The target is a DNA circulation N-terminal domain-containing protein from Bacillota.

Target sequence: MDKLKYKTFVWPHNPTVYKEEYLREPQYYKGDDGEYYFDAMGDEKLTITGTGAFFGDDAFTQFKKLAKLFQETTPGNLEHPVWGIRYCYLTGLEMTQEPKDNYVSYRFTFTGAQTNGVVPR

Starting nanobody, numbered sequentially along the chain: QVQLVESGGGLVQPGGSLRLSCAASRSIDDVLFMGWYRQAPGKERESVASHQPRSPTKYADSVKGRFTISRDNAKNTVYLQMNSLKPEDTAVYYCTTFLLDDPEPSWGQGTQVTVSS

Here is the predicted structure of the unmutated complex.
């Protein structure tokens, strides 16, 4: 499997840029003395961004498939051929250049979804 | 496929204002992309302003702070408010929309804007 896949959509050509960012925010508590103390690292937040293009007679059709998934409010599996599977919402989708015949430039954003410690398939 | 008709162009003095309208033949509630583009004689068409749902509006650097894209879904119309117009803004202005139910983006025929003293 050498193609990026989200739910039922398989990228015809993988994005030229794909980035996963994992972030945790420190959490603090206020002690009885009024001072703040480090408590723990917050929950891990995953943001995935990518850019690329669809080419050929089906370029707009491919983008519309993503646009339909973007309208869904449910998470699903984002399957990367190298990075593995992430359970994510598609939370951003845009065309990044003017529409042209047989060409759609895009940017997407996925946001990691919480699970009960199990990644659904 | 939606039909788009631009209007509101014309001749205006530098520093003046125009409001362009782009009337769509059907609902634009399901728009994936809408934008205004322009082409001056002998030049490539360039993006002026673009909007996609749940995304920040984008403007060309040359028009930021002077132009504003908007829409009125009840009237199926996209607008471009152009203020502080300059001779460099002279061009044919085109509206485009890409609706979910259309196979591809639609373009209007264009409206001429001429900024001249």
């Amino acid at each position: 499997m050498d193609k990026l896949k989200y739910k039922t959509f398989v990228w015809p050509h993988n994005p030229t840029v794909y980035k996963e960012e994992y972030l945790r925010e420190p959490q603090y508590y206020k002690g009885d003395d009024g001072e703040y103390y480090f408590d723990a690292m917050g929950d891990e937040k995953l943001t995935i961004t990518g850019t690329g293009a669809f080419f050929g007679d089906d370029a707009f059709t491919q983008f519309k498939k993503l646009a339909k998934l973007f309208q869904e409010t449910t998470p699903g599996n984002l399957e990367h051929p190298v990075w593995g599977i992430r359970y994510c919402y598609l939370t951003g989708l845009e065309m990044t250049q003017e529409p042209k015949d047989n060409y759609v430039s895009y940017r997407f954003t996925f946001t990691g979804a919480q699970t009960n410690g199990v990644v659904p398939r | 496929q939606v039909q788009l008709v631009e209007s509101g162009g014309g001749l205006v003095q530098p520093g003046g204002s125009l409001r362009l309208s782009c009337a769509a033949s059907r609902s634009i509630d399901d728009v994936l992309f809408m934008g205004w583009y322009r082409q001056a004689p002998g030049k490539e068409r360039e993006s002026v302003a673009s909007h996609q749902p749940r995304s920040p509006t984008k403007y060309a650097d040359s028009v930021k702070g002077r132009f504003t894209i908007s829409r009125d879904n009840a009237k199926n119309t996209v607008y471009l408010q152009m203020n502080s117009l300059k001779p460099e803004d002279t061009a044919v202005y085109y509206c485009t929309t890409f609706l979910l139910d259309d196979p591809e983006p639609s373009w209007g025929q264009g409206t001429q804007v001429t900024v001249s003293s």

All structures and binding effects here are computed predictions, not laboratory measurements.

## Variant 1

We begin with three binder mutations: F to L at position 33, S to D at 55 and L to W at 100. Predicted affinity falls sharply. Originally, F33 rests against target M95 and P99, and L100 against target K68. The variant cannot be placed reliably, so we cannot say which contact fails.

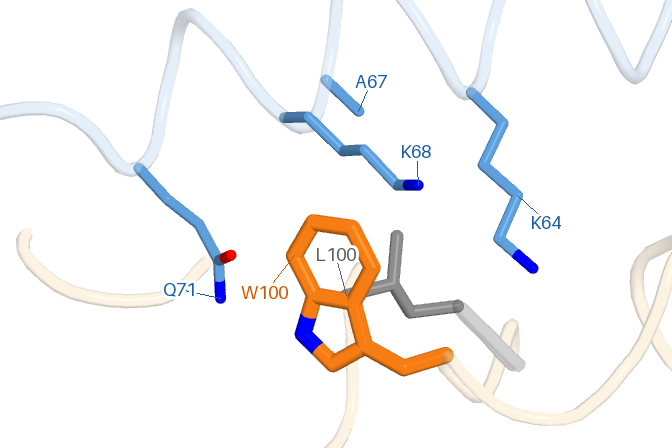
L to W at position 100, old side chain gray and new orange, with target K64, A67, K68 and Q71 in blue. The close-ups each come from a single predicted structure, whose polar contacts are dashed; the description keeps to bonds found in a majority of the models.

## Variant 2

Back on the starting design, we try T to S at position 96, L to N at 100 and P to L at 103. Predicted binding is much weaker, with no dependable structure. Asparagine offers target K68 less hydrophobic surface, and losing proline may loosen the binder's CDR3 loop.

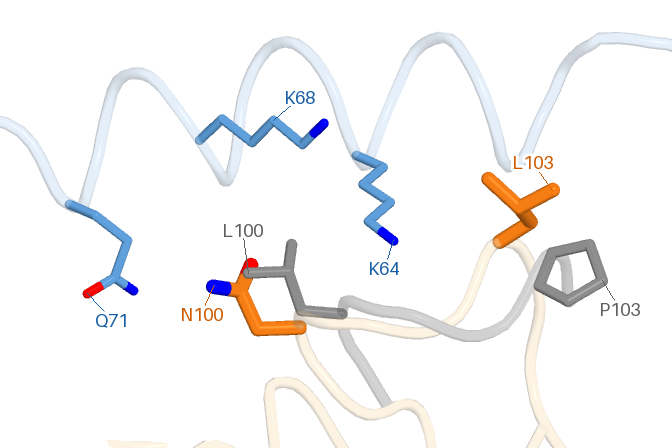
L to N at position 100 and P to L at 103, with target K64, K68 and Q71.

## Variant 3

Combining S to D at position 55, F to Q at 98 and L to Y at 100 is predicted to diminish binding greatly. Binder F98 nestles among target F60, K64 and M95. Polar glutamine probably suits that greasy patch poorly, though the new geometry is uncertain.

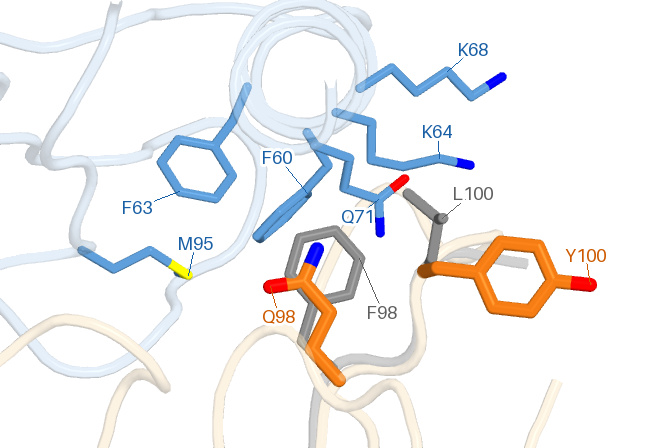
F to Q at position 98 and L to Y at 100, overlaid on the earlier pose near target F60, K64, K68 and M95.

## Variant 4

With F to Y at position 98 and E to L at 104, predicted affinity falls steeply. Both original residues touch target F60. Burying tyrosine's hydroxyl could be costly, but no reliable complex emerges, and either mutation could be responsible.

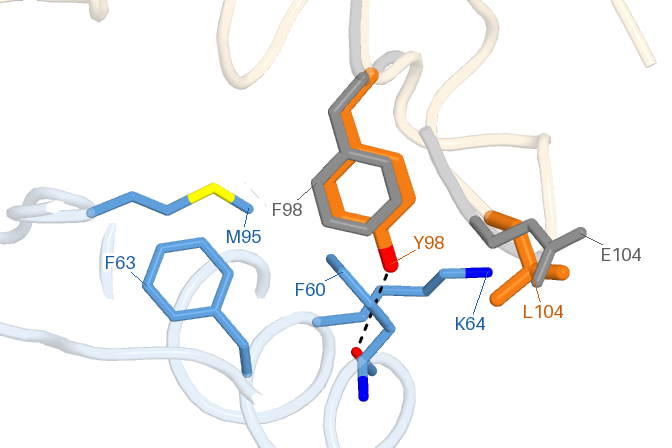
F to Y at position 98 and E to L at 104, with target F60, F63, K64 and M95.

## Variant 5

Next come R to E at position 54, L to F at 100 and P to V at 105. Predicted binding is far weaker, and the placement is unclear. The mutations may disturb binder R54's contact with target F70, or P105's fit against target F60 and P99. The starting design remains the current lead.

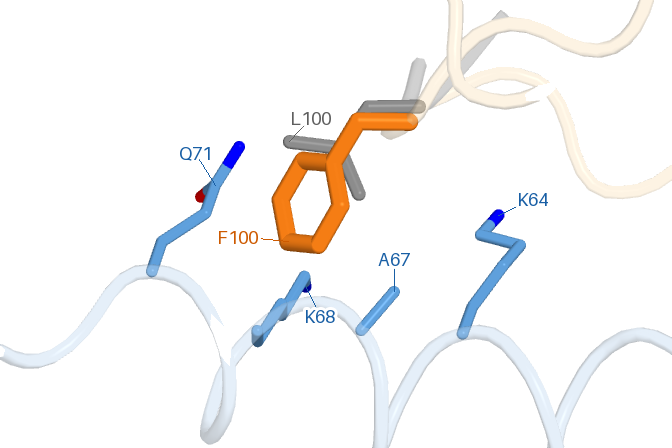
L to F at position 100, overlaid on the earlier pose beside target K64, A67, K68 and Q71.

## Variant 6

Now take P to F at position 53 and L to W at 100. Predicted affinity rises, and both enter the current lead.

Where P53 makes no lasting contact, F53 reaches target F63, A67, F70 and L93, a hydrophobic patch well suited to a phenyl ring. W100 keeps the backbone hydrogen bond to target K64, and its broad ring covers target A67 and Q71 as well as K68. Meanwhile, binder L32 shifts from target A67 to K64, and binder R54 leaves target F70. The added packing plausibly explains the gain, although variant 1 shows that W100 does not guarantee one.

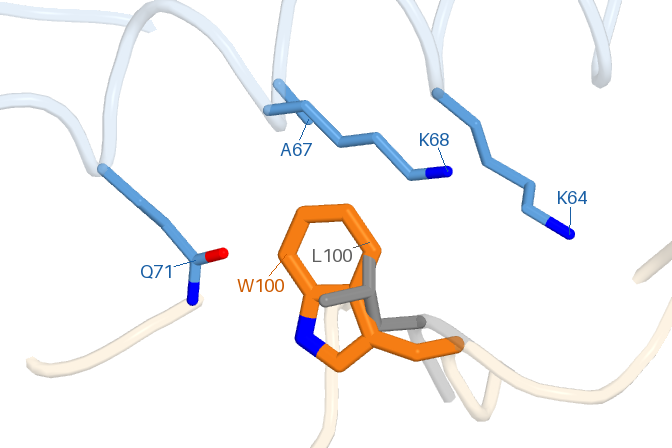
L to W at position 100, with target K64, A67, K68 and Q71.

## Variant 7

On this lead, L to N at position 32, F to L at 33 and D to Y at 101 are predicted to diminish binding severely. The new contacts are uncertain. Asparagine may pack less well along target K64, while leucine removes the ring facing target M95 and P99.

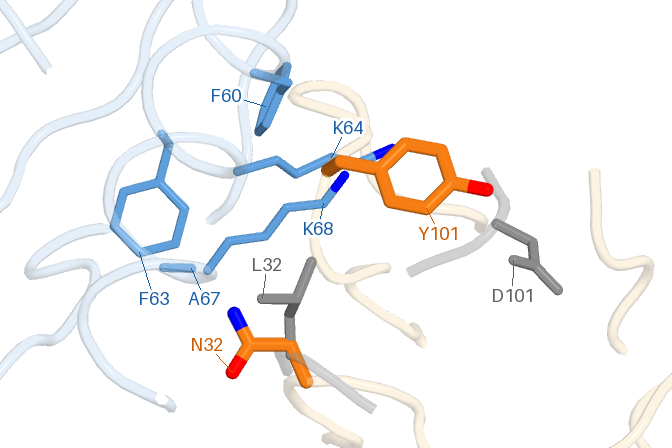
D to Y at position 101 and L to N at 32, overlaid on the earlier pose near target F60, F63, K64, A67 and K68.

## Variant 8

We pair L to G at position 32 with E to R at 104, and predicted affinity falls a long way. No clear binding mode remains. Glycine removes the side chain touching target K64, and arginine reverses a charge beside target F60; either might matter.

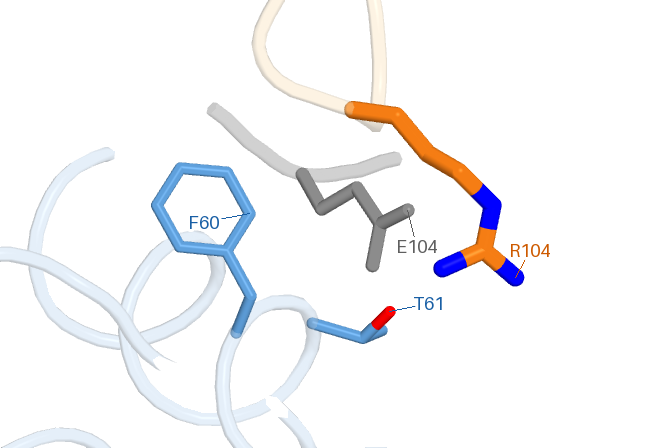
E to R at position 104, with target F60 and T61.

## Variant 9

Here we have L to I at position 32, F to I at 53 and W to L at 100. Predicted binding is much weaker, without a trustworthy arrangement. The smaller replacements for F53 and W100 probably cover less of the target helix around A67, suggesting that hydrophobicity alone is insufficient.

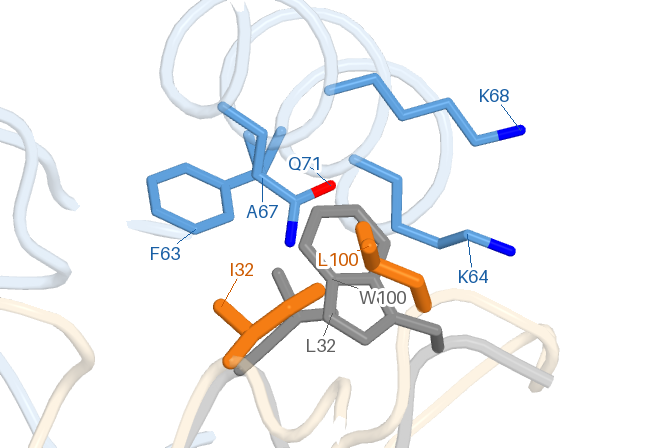
W to L at position 100 and L to I at 32, with target F63, K64, A67, K68 and Q71.

## Variant 10

After F to W at position 53 and P to K at 103, predicted affinity falls sharply. Tryptophan may be too bulky for the patch around target F63 and F70, and lysine brings positive charge near target K64. Without a reliable structure, both explanations are tentative.

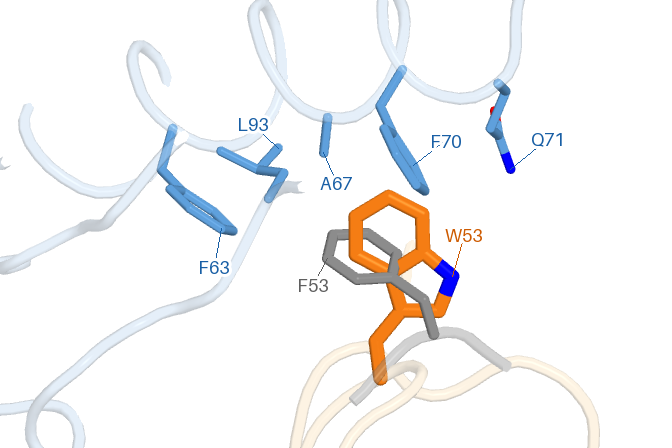
F to W at position 53, with target F63, A67, F70, Q71 and L93.

## Variant 11

Together, L to I at position 32, F to Y at 33 and P to E at 103 are predicted to boost binding, and all are carried forward. I32 keeps target K64 and adds F63, while Y33 preserves the ring contacts with target M95 and P99. E103 only grazes target F60, T61 and K64, though its charge may complement that lysine. Their separate contributions are unknown.

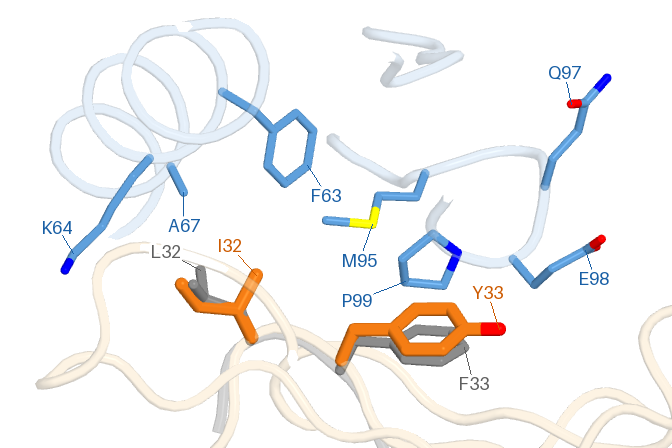
F to Y at position 33 and L to I at 32, with target residues including F63, K64, M95 and P99.

## Variant 12

The next mutations are D to S at position 29, M to L at 34 and T to P at 57. Predicted binding is stronger, making this the current lead. None of these positions holds a contact before or after, so direct interactions do not explain it. Elsewhere, binder Y33 gains packing with target E98, and binder R45 with target K100, perhaps because the loops settle differently.

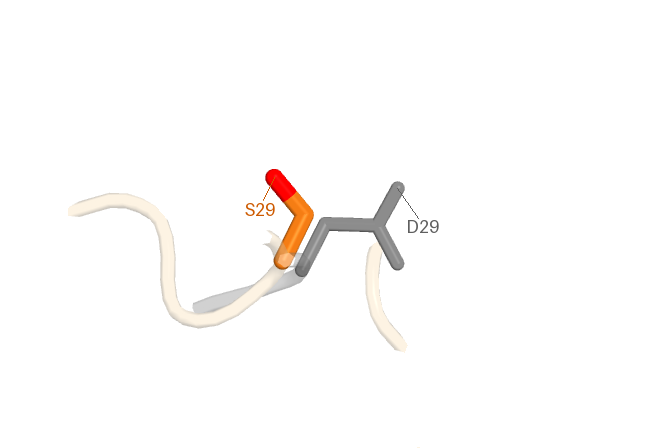
D to S at position 29, with no target residue near enough to draw.

## Variant 13

With F to D at position 53, F to P at 98 and P to E at 105, predicted affinity falls drastically. The binder finds no convincing placement. A likely reason is that aromatic rings disappear while negative charges arrive at hydrophobic surfaces around target F70 and F60.

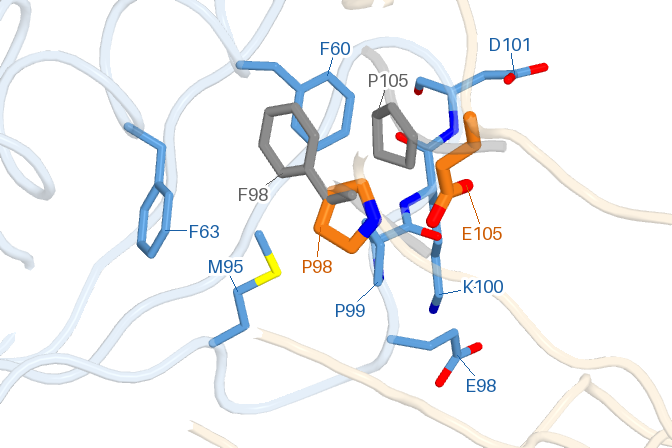
F to P at position 98 and P to E at 105, overlaid on the earlier pose near target F60, F63, M95 and P99.

## Variant 14

Consider Y to F at position 33 with D to Y at 102. Predicted binding is far weaker. F33 retains target M95 and P99 but loses E98. Y102 keeps the backbone hydrogen bond to target K64, but gives up a negative charge near it.

Binder R45 also loses packing with target E98 and K100, and binder T96 with target P99, although binder E103 gains a hydrogen bond to target T61. The lost hydroxyl, the lost charge or both may be responsible.

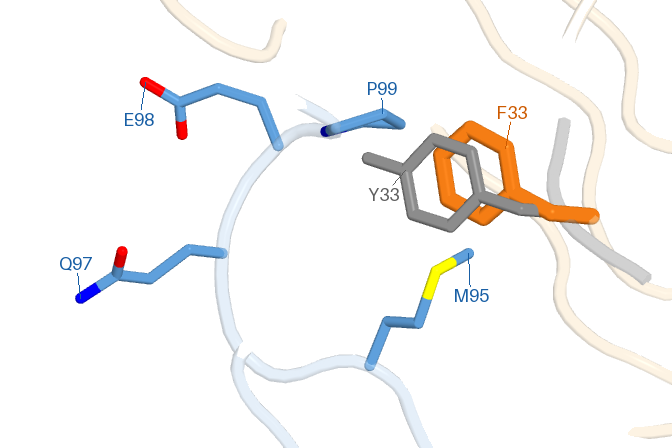
Y to F at position 33, with target M95, Q97, E98 and P99.

## Variant 15

Introducing F to Y at position 53, E to V at 103 and P to R at 105 is predicted to diminish binding greatly. The resulting contacts are unresolved. A hydroxyl may fit poorly near target F63 and L93, and flexible, charged arginine may not replace proline against target F60 and P99.

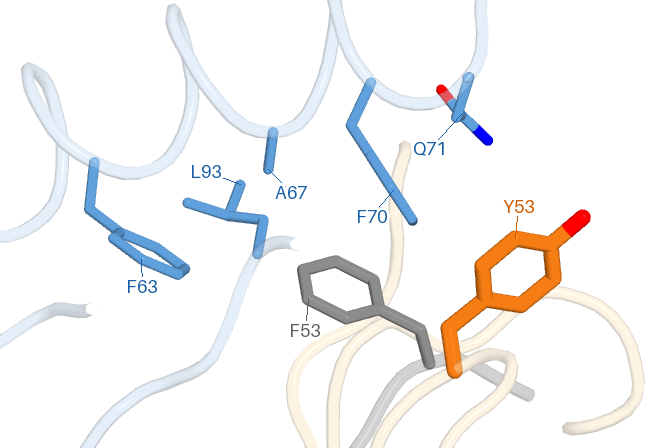
F to Y at position 53, with target F63, A67, F70, Q71 and L93.

## Variant 16

We turn to F to I at position 53, K to R at 58 and W to F at 100. Predicted affinity falls steeply. I53 reaches only target F70, giving up F63, A67 and L93, whereas F100 keeps tryptophan's partners. R58 preserves the salt bridge to target E94 but sits near target R107, another positive charge.

Binder R45 loses its hold on target E98, including a salt bridge, and on K100. New packing by binder I32 on target A67 and binder R54 on target F70 apparently cannot compensate.

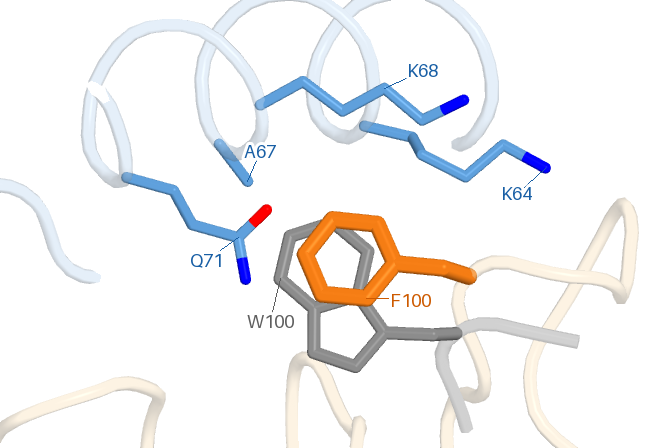
W to F at position 100, with target K64, A67, K68 and Q71.

## What the predictions favor

The best design is variant 12, which includes the mutations from variants 6 and 11. Its interface is confidently modelled, and its predicted binding is far stronger than the starting design's.

Final sequence: QVQLVESGGGLVQPGGSLRLSCAASRSISDVIYLGWYRQAPGKERESVASHQFRSPPKYADSVKGRFTISRDNAKNTVYLQMNSLKPEDTAVYYCTTFLWDDEEPSWGQGTQVTVSS

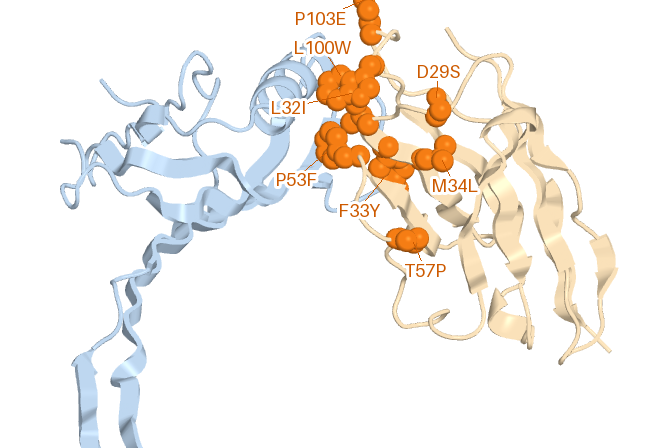
The final complex, target pale blue and binder pale orange, with side chains that differ from the start as orange spheres.

Against the target's helical face, the predictions favor well-fitted hydrophobic side chains: phenylalanine at binder position 53 for target F63, A67, F70 and nearby L93, phenylalanine at 98 for F60 and nearby M95, isoleucine at 32 for F63, and tryptophan at 100 for A67, K68 and Q71. Binder Y33 and P105 supply rings against P99 in the target's loop.

Around this core, they favor complementary polar groups. Binder K58 and R45 pair with target E94 and E98, respectively. Binder Q52, S47 and R54 hydrogen-bond to the target's M95 backbone, E98 and Q71, in that order, and the binder backbone at 100 and 102 engages target K64.

Because mutations always come in groups, the cautions are inferences. The predictions argue against making position 53 smaller, bulkier or more polar, replacing F98 or P105, removing the ring at 33 or the hydrophobic side chain at 32, and adding positive charge at positions 103 to 105.